Mutating a minibinder against a general stress protein domain

The target is a general stress protein with an FMN-binding split barrel domain, from Pseudobdellovibrionaceae; the sequence used may cover just one domain.

Target sequence: MRETEKNDVAHFAKIIKDIKFAMLTTREVGGNTLASRPMTLQQIEFDGDLWFFASWSSELVNQIENNPYVNLALSNPKDFSFLSAQGVAEVTTDEEKARQLWNPLYKAWFPEGLDDPSLCLLRVKIENADYWQSPDSAIVRLVGFAKAILTGQKVNSTLGKHGHLEIN

Starting binder, 64 residues in three helices: DFYDTAWEFLYVFADYAEKNPKLTKAERLGAFKQNLDDWMKEKGITGDDAAALRAFLVAQHEGV

Predicted structure:
């Protein structure tokens, strides 16, 4: 029964909602080594894919064209949460999608904007993820712990939790 | 926080890059590094904080 797959997309989206950067890991061409770099996360509703702007001339694109399996590592410093997602990457030139995703910030790499000839998109179809979360802020956790000591009640949150998500 | 600070600089550099659209990729990387160093000095970001922010943002810029 895979009813949880729809809930898993929503859960993934909730975890990543306020995260601005992801570490994208690719395999280097011609060897067994991995390479990682920070990538900006798009601020659109998650539907199973993560999208990134990239340059056609980049080593990143070269690596993905050689081996499309990637990992994305994310953390949310406000929630003390971490996520590791596995996916399959595709390089594409979907103009409609690029227009939908465009943000003036990307002129840092693409001064000519959507007309920049070096511009492409990476589509990462997320297949699954693991996450680790603390339930609350440090202040809320400390207050909950002190209350449990004073009243003899259990701490009202776990110290952390781990889960697995199946997306596609 | 660190990620908000990194995000802020990307907007600062996006403005610079738009005004200097004929830079080559190598020239734009050099300008990125110089603008970042100048901006961090202006913001009072020094020491280990500056080193960490620089390493992160340069790796991000080079990776795209």
């Amino acid at each position: 029964m895979r009813e949880t797959e729809k809930n898993d997309v929503a859960h993934f989206a909730k975890i990543i909602k306020d995260i601005k950067f992801a570490m994208l890991t690719t395999r280097e061409v011609g060897g067994n080594t991995l390479a990682s770099r920070p990538m900006t996360l798009q601020q659109i509703e998650f539907d199973g894919d993560l999208w990134f702007f990239a340059s056609w001339s980049s080593e990143l694109v070269n690596q993905i064209e050689n081996n499309p399996y990637v990992n994305l590592a994310l953390s949310n410093p406000k929630d003390f949460s971490f996520l590791s997602a596995q996916g399959v990457a595709e390089v594409t030139t979907d103009e409609e999608k690029a227009r939908q995703l465009w943000n003036p910030l990307y002129k840092a790499w693409f001064p000519e904007g959507l007309d920049d000839p070096s511009l492409c998109l990476l589509r990462v179809k997320i297949e699954n993820a693991d996450y680790w979360q603390s339930p609350d802020s440090a202040i809320v956790r400390l207050v909950g712990f002190a209350k449990a000591i004073l009243t003899g009640q259990k701490v009202n949150s776990t110290l952390g939790k781990h889960g697995h998500l199946e997306i596609n | 926080d660190f990620y908000d600070t990194a995000w802020e600089f990307l907007y600062v550099f996006a403005d610079y890059a738009e005004k200097n659209p004929k830079l080559t990729k190598a020239e734009r990387l050099g300008a990125f590094k110089q603008n970042l160093d100048d901006w961090m000095k202006e913001k009072g970001i020094t020491g280990d904080d500056a080193a960490a922010l620089r390493a992160f943002l340069v790796a991000q810029h080079e990776g795209v």

The site on the target includes the strand residues Phe21, Pro38, Met39 and Thr40, a helix bearing Leu105, Lys107, Ala108 and Trp109, and loop residues such as Lys20, Asn103 and Pro111. All structures and binding outcomes here are computed, not measured. Each mutant is compared with the parent, meaning the best design so far, and every mutation is in the binder.

1. Q: Is the Ala14→Ser, Lys25→Thr, Ala59→Arg mutant predicted to bind worse than the parent?
A: Yes, far worse, so the parent stays. In the parent, Ala14 on helix 1 nestles against the target's Leu105, Lys107 and Ala108, Lys25 on helix 2 hydrogen-bonds to target Ser57, and Ala59 on helix 3 grazes target Arg37 and Pro38. A polar serine may suit the snug spot at position 14 poorly, but the mutant cannot be placed reliably on the target, and no single mutation can be blamed.

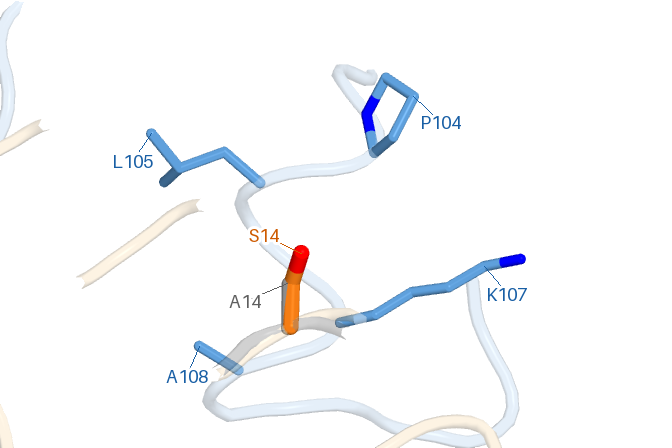
Ala14→Ser, laid onto the parent's pose, with the old side chain gray, the new one orange, and target Leu105, Lys107 and Ala108 blue. Dashes in these pictures mark polar contacts in a single prediction; a bond that most other predictions lack is treated as absent in the text.

2. Q: Is the Tyr3→Trp, Tyr11→Val, Ala14→Trp mutant likely to gain or lose affinity?
A: It is predicted to lose a great deal and is dropped. On the parent's helix 1, Tyr3 rests on target Phe21 and Pro77, while Tyr11 lies against target Leu105 and hydrogen-bonds to Asn103. No dependable complex emerges for the mutant. Valine cannot make that hydrogen bond, and tryptophan is plausibly too bulky for position 14.

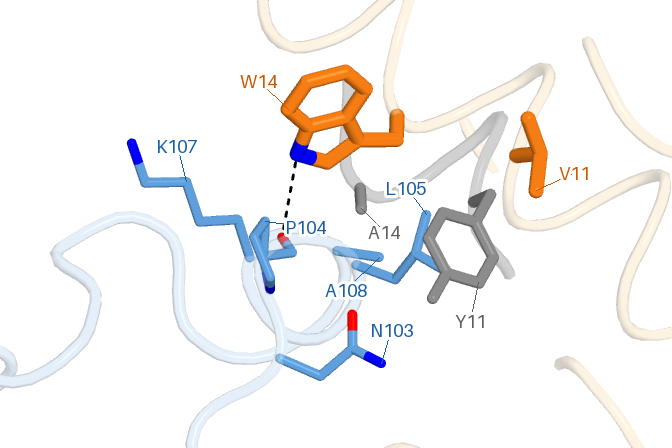
Ala14→Trp and Tyr11→Val beside target Asn103, Leu105, Lys107 and Ala108.

3. Q: What do Asp4→Pro, Phe13→Pro and Ala14→Glu do to affinity?
A: They lower predicted affinity sharply, and the parent stands. Its Asp4 forms a salt bridge with target Lys20, and its Phe13 covers target Ala108. The mutant's placement is uncertain, but prolines could disrupt helix 1, and glutamate would bring a charge into the close quarters at position 14.

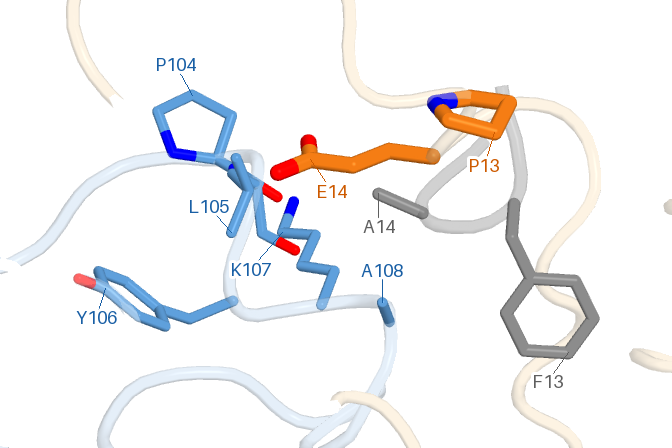
Ala14→Glu and Phe13→Pro, laid onto the parent's pose, near target Leu105, Lys107 and Ala108.

4. Q: Is the Gln60→Leu mutant predicted to bind worse than the parent?
A: No, far better, and it becomes the parent. Gln60 on helix 3 touched target Pro38 and Trp109; leucine keeps both and also reaches Phe21, Met39 and Thr40. This largely nonpolar patch probably prefers a hydrocarbon side chain to an amide that needs hydrogen-bond partners. Elsewhere, binder Trp7 gains contact with target Gln43, and binder Ala59 settles onto Pro38. The bond from binder Lys25 to target Ser57 disappears, suggesting it is dispensable.

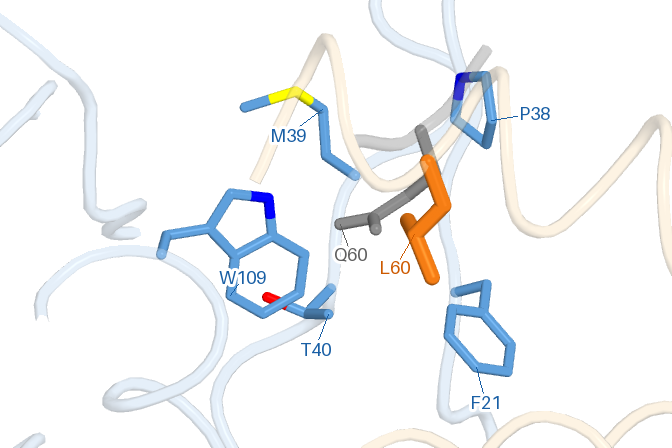
Gln60→Leu among target Phe21, Pro38, Met39, Thr40 and Trp109.

5. Q: Is the Tyr3→Phe, His61→Tyr mutant likely to gain or lose affinity?
A: It is predicted to gain, and both mutations carry forward. Phe3 meets target Phe21 and Pro77 as tyrosine did. Tyr61 on helix 3 keeps its backbone hydrogen bond to target Trp109, adds packing against Ala108 and Trp109, and hydrogen-bonds to the Ala108 backbone. New hydrogen bonds also link binder Arg28 to the Trp109 backbone, and the backbone of binder Val64 to target Ser55. The contacts point toward Tyr61, though neither mutation is tested alone.

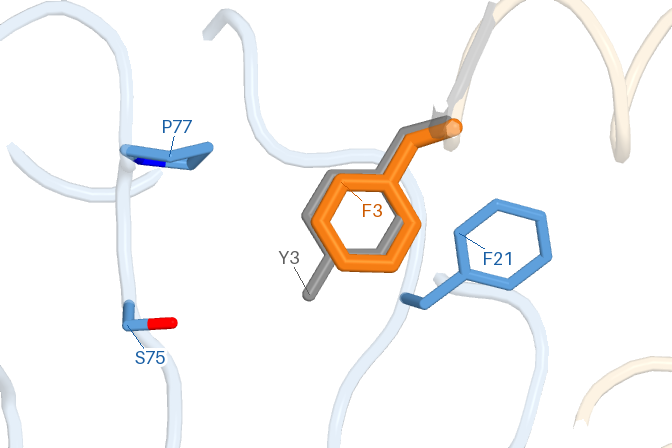
Tyr3→Phe beside target Phe21, Ser75 and Pro77.

6. Q: What do Asp4→Glu, Ala14→Ile and Tyr61→Phe do to affinity?
A: They lower predicted affinity greatly and are not kept. Glu4 loses the salt bridge to target Lys20, and Phe61, lacking a hydroxyl, loses the bond to the target's Ala108 backbone. Ile14 has the same neighbors as alanine, but its bulk may displace helix 1: binder Ala6 leaves target Phe21, binder Trp7 leaves Gln43, and binder Tyr11 no longer bonds to Asn103.

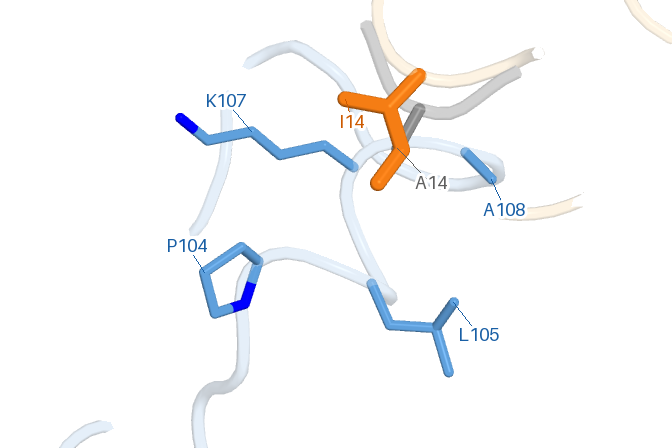
Ala14→Ile beside target Leu105, Lys107 and Ala108.

7. Q: Is the Glu18→Phe mutant predicted to bind worse than the parent?
A: Yes, worse, so Glu18 stays. This helix 1 glutamate both lies against target Lys107 and forms a salt bridge with it. Phenylalanine keeps the contact but cannot pair with the charge, which likely explains the loss. Binder Phe3 also slips off target Pro77, and binder Leu60 off Trp109.

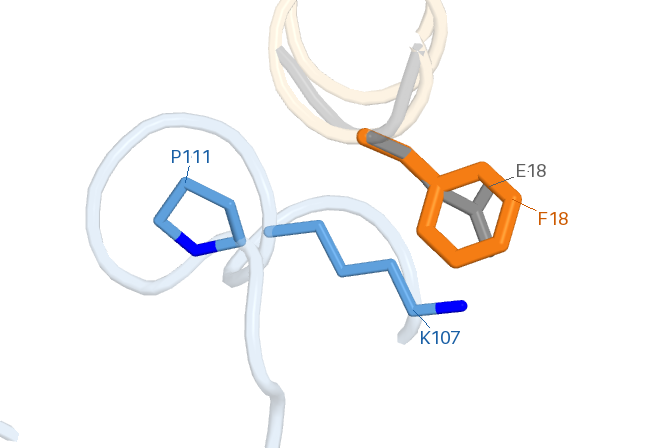
Glu18→Phe near target Lys107 and Pro111.

8. Q: Is the Leu10→Thr, Tyr11→Lys, Arg28→His mutant likely to gain or lose affinity?
A: It is predicted to lose heavily and is set aside. Leu10 on helix 1 spans target Phe21, Leu105 and Trp109, whereas the smaller threonine misses Phe21. Lys11 gives up the bond to target Asn103 and contact with Pro104. His28 on helix 2 still touches target Pro111 but no longer bonds to the Trp109 backbone. Other helix 1 contacts fall away too, and a new backbone hydrogen bond from binder Leu60 to Trp109 apparently cannot compensate.

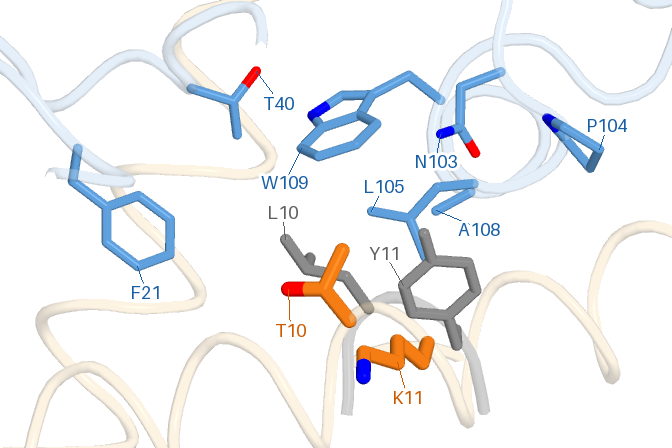
Leu10→Thr and Tyr11→Lys near target Phe21, Asn103, Leu105 and Trp109.

9. Q: What does Ala59→Glu do to affinity?
A: Nothing meaningful; predicted affinity holds steady, and the parent is retained. Either side chain leans on target Pro38, probably at the rim, where a charge can stay in water. Binder Leu60 again loses contact with target Trp109, so that loss alone seems to cost little.

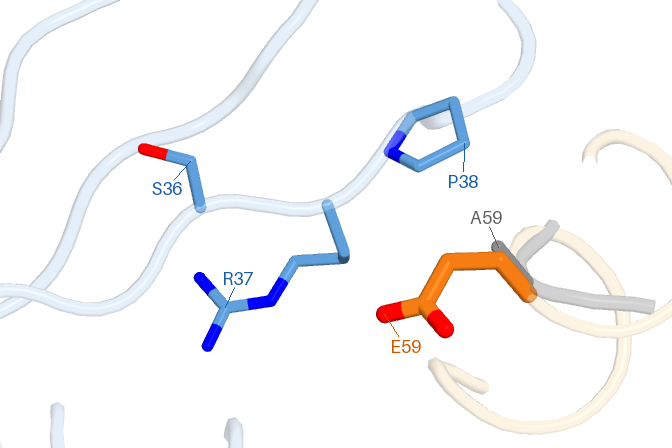
Ala59→Glu beside target Ser36, Arg37 and Pro38.

10. Q: Is the Glu18→Phe, Arg28→Tyr, Tyr61→Val mutant predicted to bind worse than the parent?
A: Yes, far worse, and it is discarded. Its position on the target is unresolved. Glu18→Phe was already unfavorable alone, and the other mutations remove the side chains that hydrogen-bond to the target backbone at Trp109 and Ala108, plausibly deepening the loss.

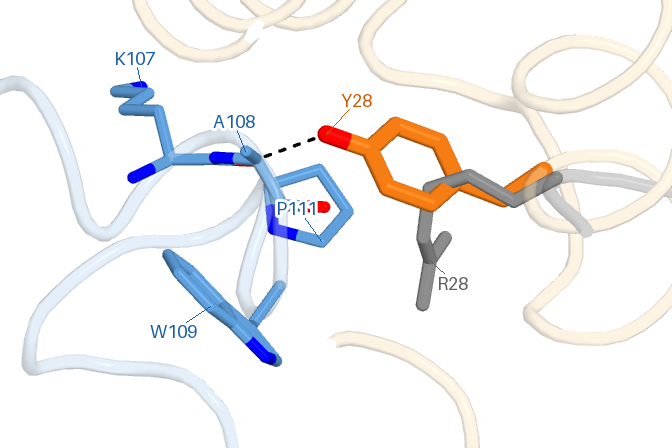
Arg28→Tyr near target Ala108, Trp109 and Pro111.

11. Q: Is the Gln34→Ser mutant likely to gain or lose affinity?
A: Likely neither; predicted affinity is about the same, and Gln34 stays. Neither side chain at this helix 2 position makes lasting contact with the target, so swapping one polar residue for another probably matters little.

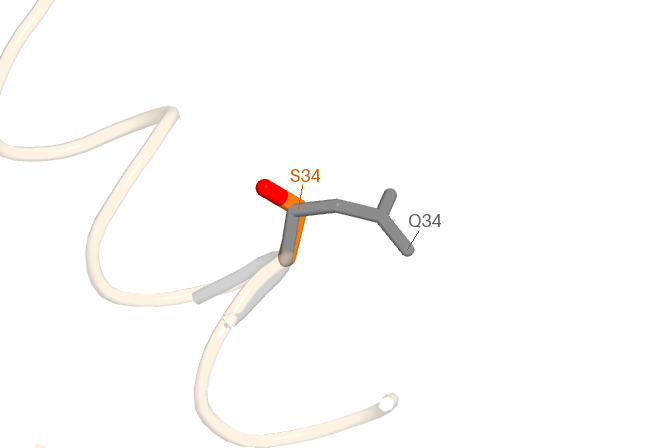
Gln34→Ser, with no target residue close enough to draw.

12. Q: What do Leu10→Met and Arg28→Pro do to affinity?
A: They lower predicted affinity, leaving the parent in place. Met10 keeps target Leu105 and Trp109 but loses Phe21. Pro28 gives up arginine's hold on the target's Trp109 backbone and Pro111, and may distort helix 2. The binder seems to shift: its Ala17, Thr24 and Lys25 now meet Pro111, while its Ala6, Trp7 and Ala17 part from target Phe21, Gln43 and Ala108, respectively.

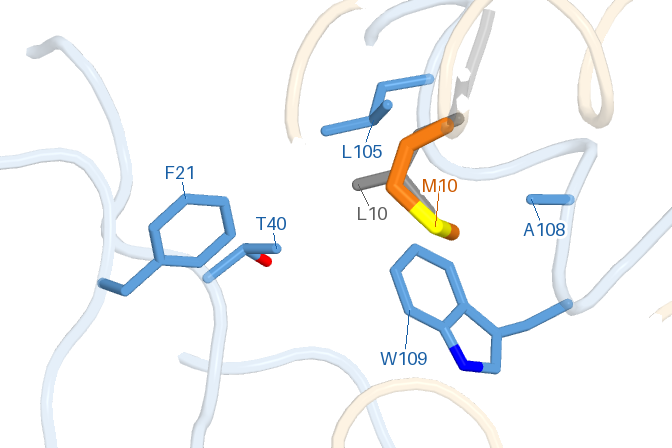
Leu10→Met among target Phe21, Leu105 and Trp109.

13. Q: Is the Thr5→Asn, Ala26→Glu, Glu62→Lys mutant predicted to bind worse than the parent?
A: No, better, and it becomes the parent. These positions, on helices 1, 2 and 3 respectively, have no persistent contact with the target before or after, so the contacts do not explain the gain. An effect on the binder's fold or surface charge is possible.

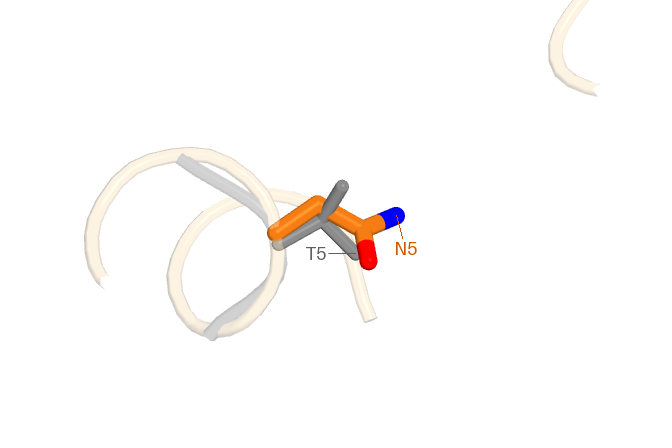
Thr5→Asn, with no target residue near enough to show.

14. Q: Is the Phe13→Arg, Ala59→Leu, Tyr61→Trp mutant likely to gain or lose affinity?
A: A large loss is predicted, and the parent stays. With no trustworthy complex, the reasons are inferred from the parent. Arg13 would put a charge where phenylalanine covers target Ala108, and Trp61 is bulkier than tyrosine and lacks its hydroxyl. Position 59, by target Pro38, tolerated glutamate, making leucine there a less obvious suspect.

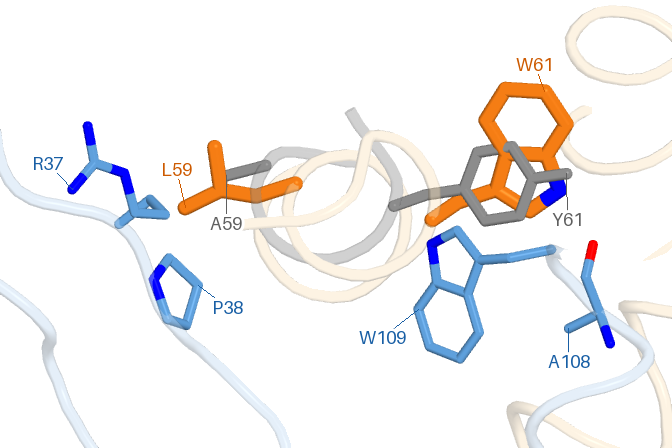
Tyr61→Trp and Ala59→Leu, laid onto the parent's pose, near target Arg37, Pro38, Ala108 and Trp109.

15. Q: What do Asp1→Glu, Trp7→Ile and Val64→Asp do to affinity?
A: They lower predicted affinity steeply, and none is kept. Trp7 on helix 1 stretches across target Lys20, Phe21, Thr40, Gln43 and Leu105, while isoleucine reaches only Phe21. At the binder's C-terminus, Asp64 retains the backbone pairing with target Ser55 and contact with Trp109, but loses Met39, Ala54 and Phe110, nonpolar neighbors that likely disfavor a charge. Binder Leu10 also loses target Phe21, and Leu60 loses target Thr40. Binder Asp1 only brushed target Lys78, so its replacement probably matters least.

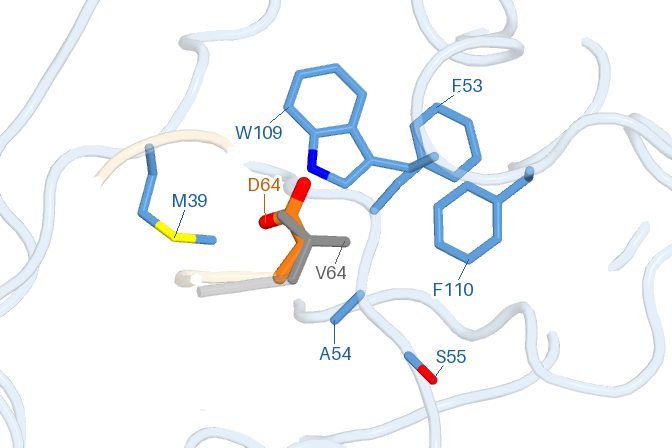
Val64→Asp among target Met39, Ala54, Ser55, Trp109 and Phe110.

16. Q: Is the Tyr11→Gly mutant predicted to bind worse than the parent?
A: Yes, worse, so Tyr11 stays. Tyrosine hydrogen-bonds to target Asn103 and lies against both Asn103 and Leu105, whereas glycine hardly reaches Leu105. The missing side chain is the likely cause, and glycine may also loosen helix 1. Meanwhile, binder Trp7 trades target Gln43 for Gln42, and binder Leu60 loses Trp109.

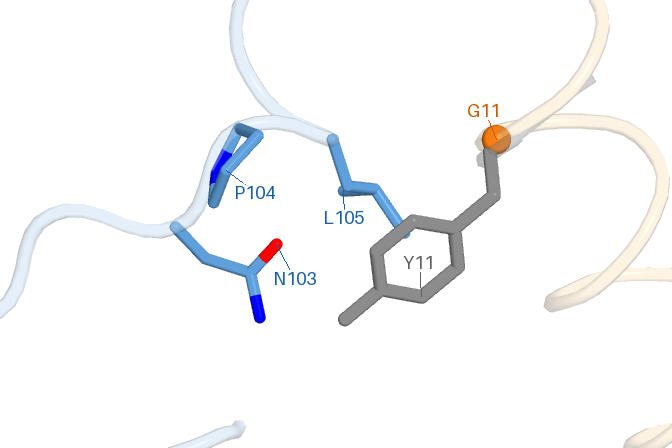
Tyr11→Gly beside target Asn103, Pro104 and Leu105.

The best design overall is mutant 13, which carries Tyr3→Phe, Thr5→Asn, Ala26→Glu, Gln60→Leu, His61→Tyr and Glu62→Lys. It is predicted to bind far better than the starting binder, and its interface is modelled with confidence.

Final sequence: DFFDNAWEFLYVFADYAEKNPKLTKEERLGAFKQNLDDWMKEKGITGDDAAALRAFLVALYKGV

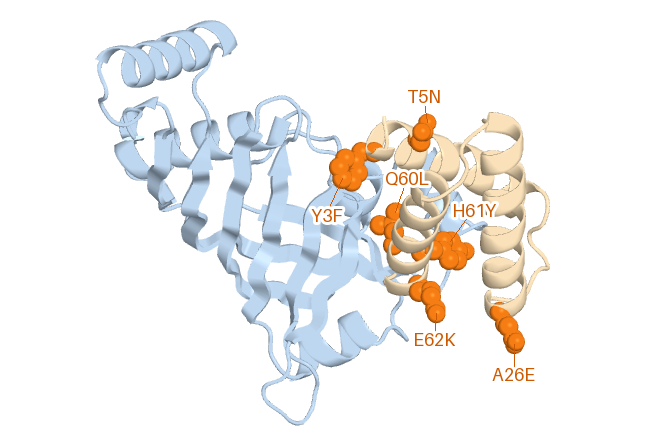
The whole final complex, with the target pale blue, the binder pale orange, and side chains that differ from the start as orange spheres.

The predictions favor a binder that covers the target's nonpolar surface around Phe21, Pro38, Leu105 and Trp109. Leucine at binder position 60 has the clearest support. A broad aromatic at 7, leucine at 10, a small alanine at 14 and a nonpolar valine at 64 also appear preferred, although that evidence comes from combined mutations. Phenylalanines at 3, 13 and 56 complete the modelled packing.

Around this core, the predictions favor specific polar partners: binder Glu18 for target Lys107 and binder Tyr11 for target Asn103, each tested alone. Less directly, they support binder Asp4 for target Lys20, and binder Tyr61 and Arg28 for the target backbone at Ala108 and Trp109. Binder positions 34 and 59 tolerate serine and glutamate, respectively. The predictions argue against enlarging Ala14, putting prolines into the contacting helices, trimming the aromatics at 7 and 11, placing charges against nonpolar patches, and removing the side chains that make those salt bridges and hydrogen bonds.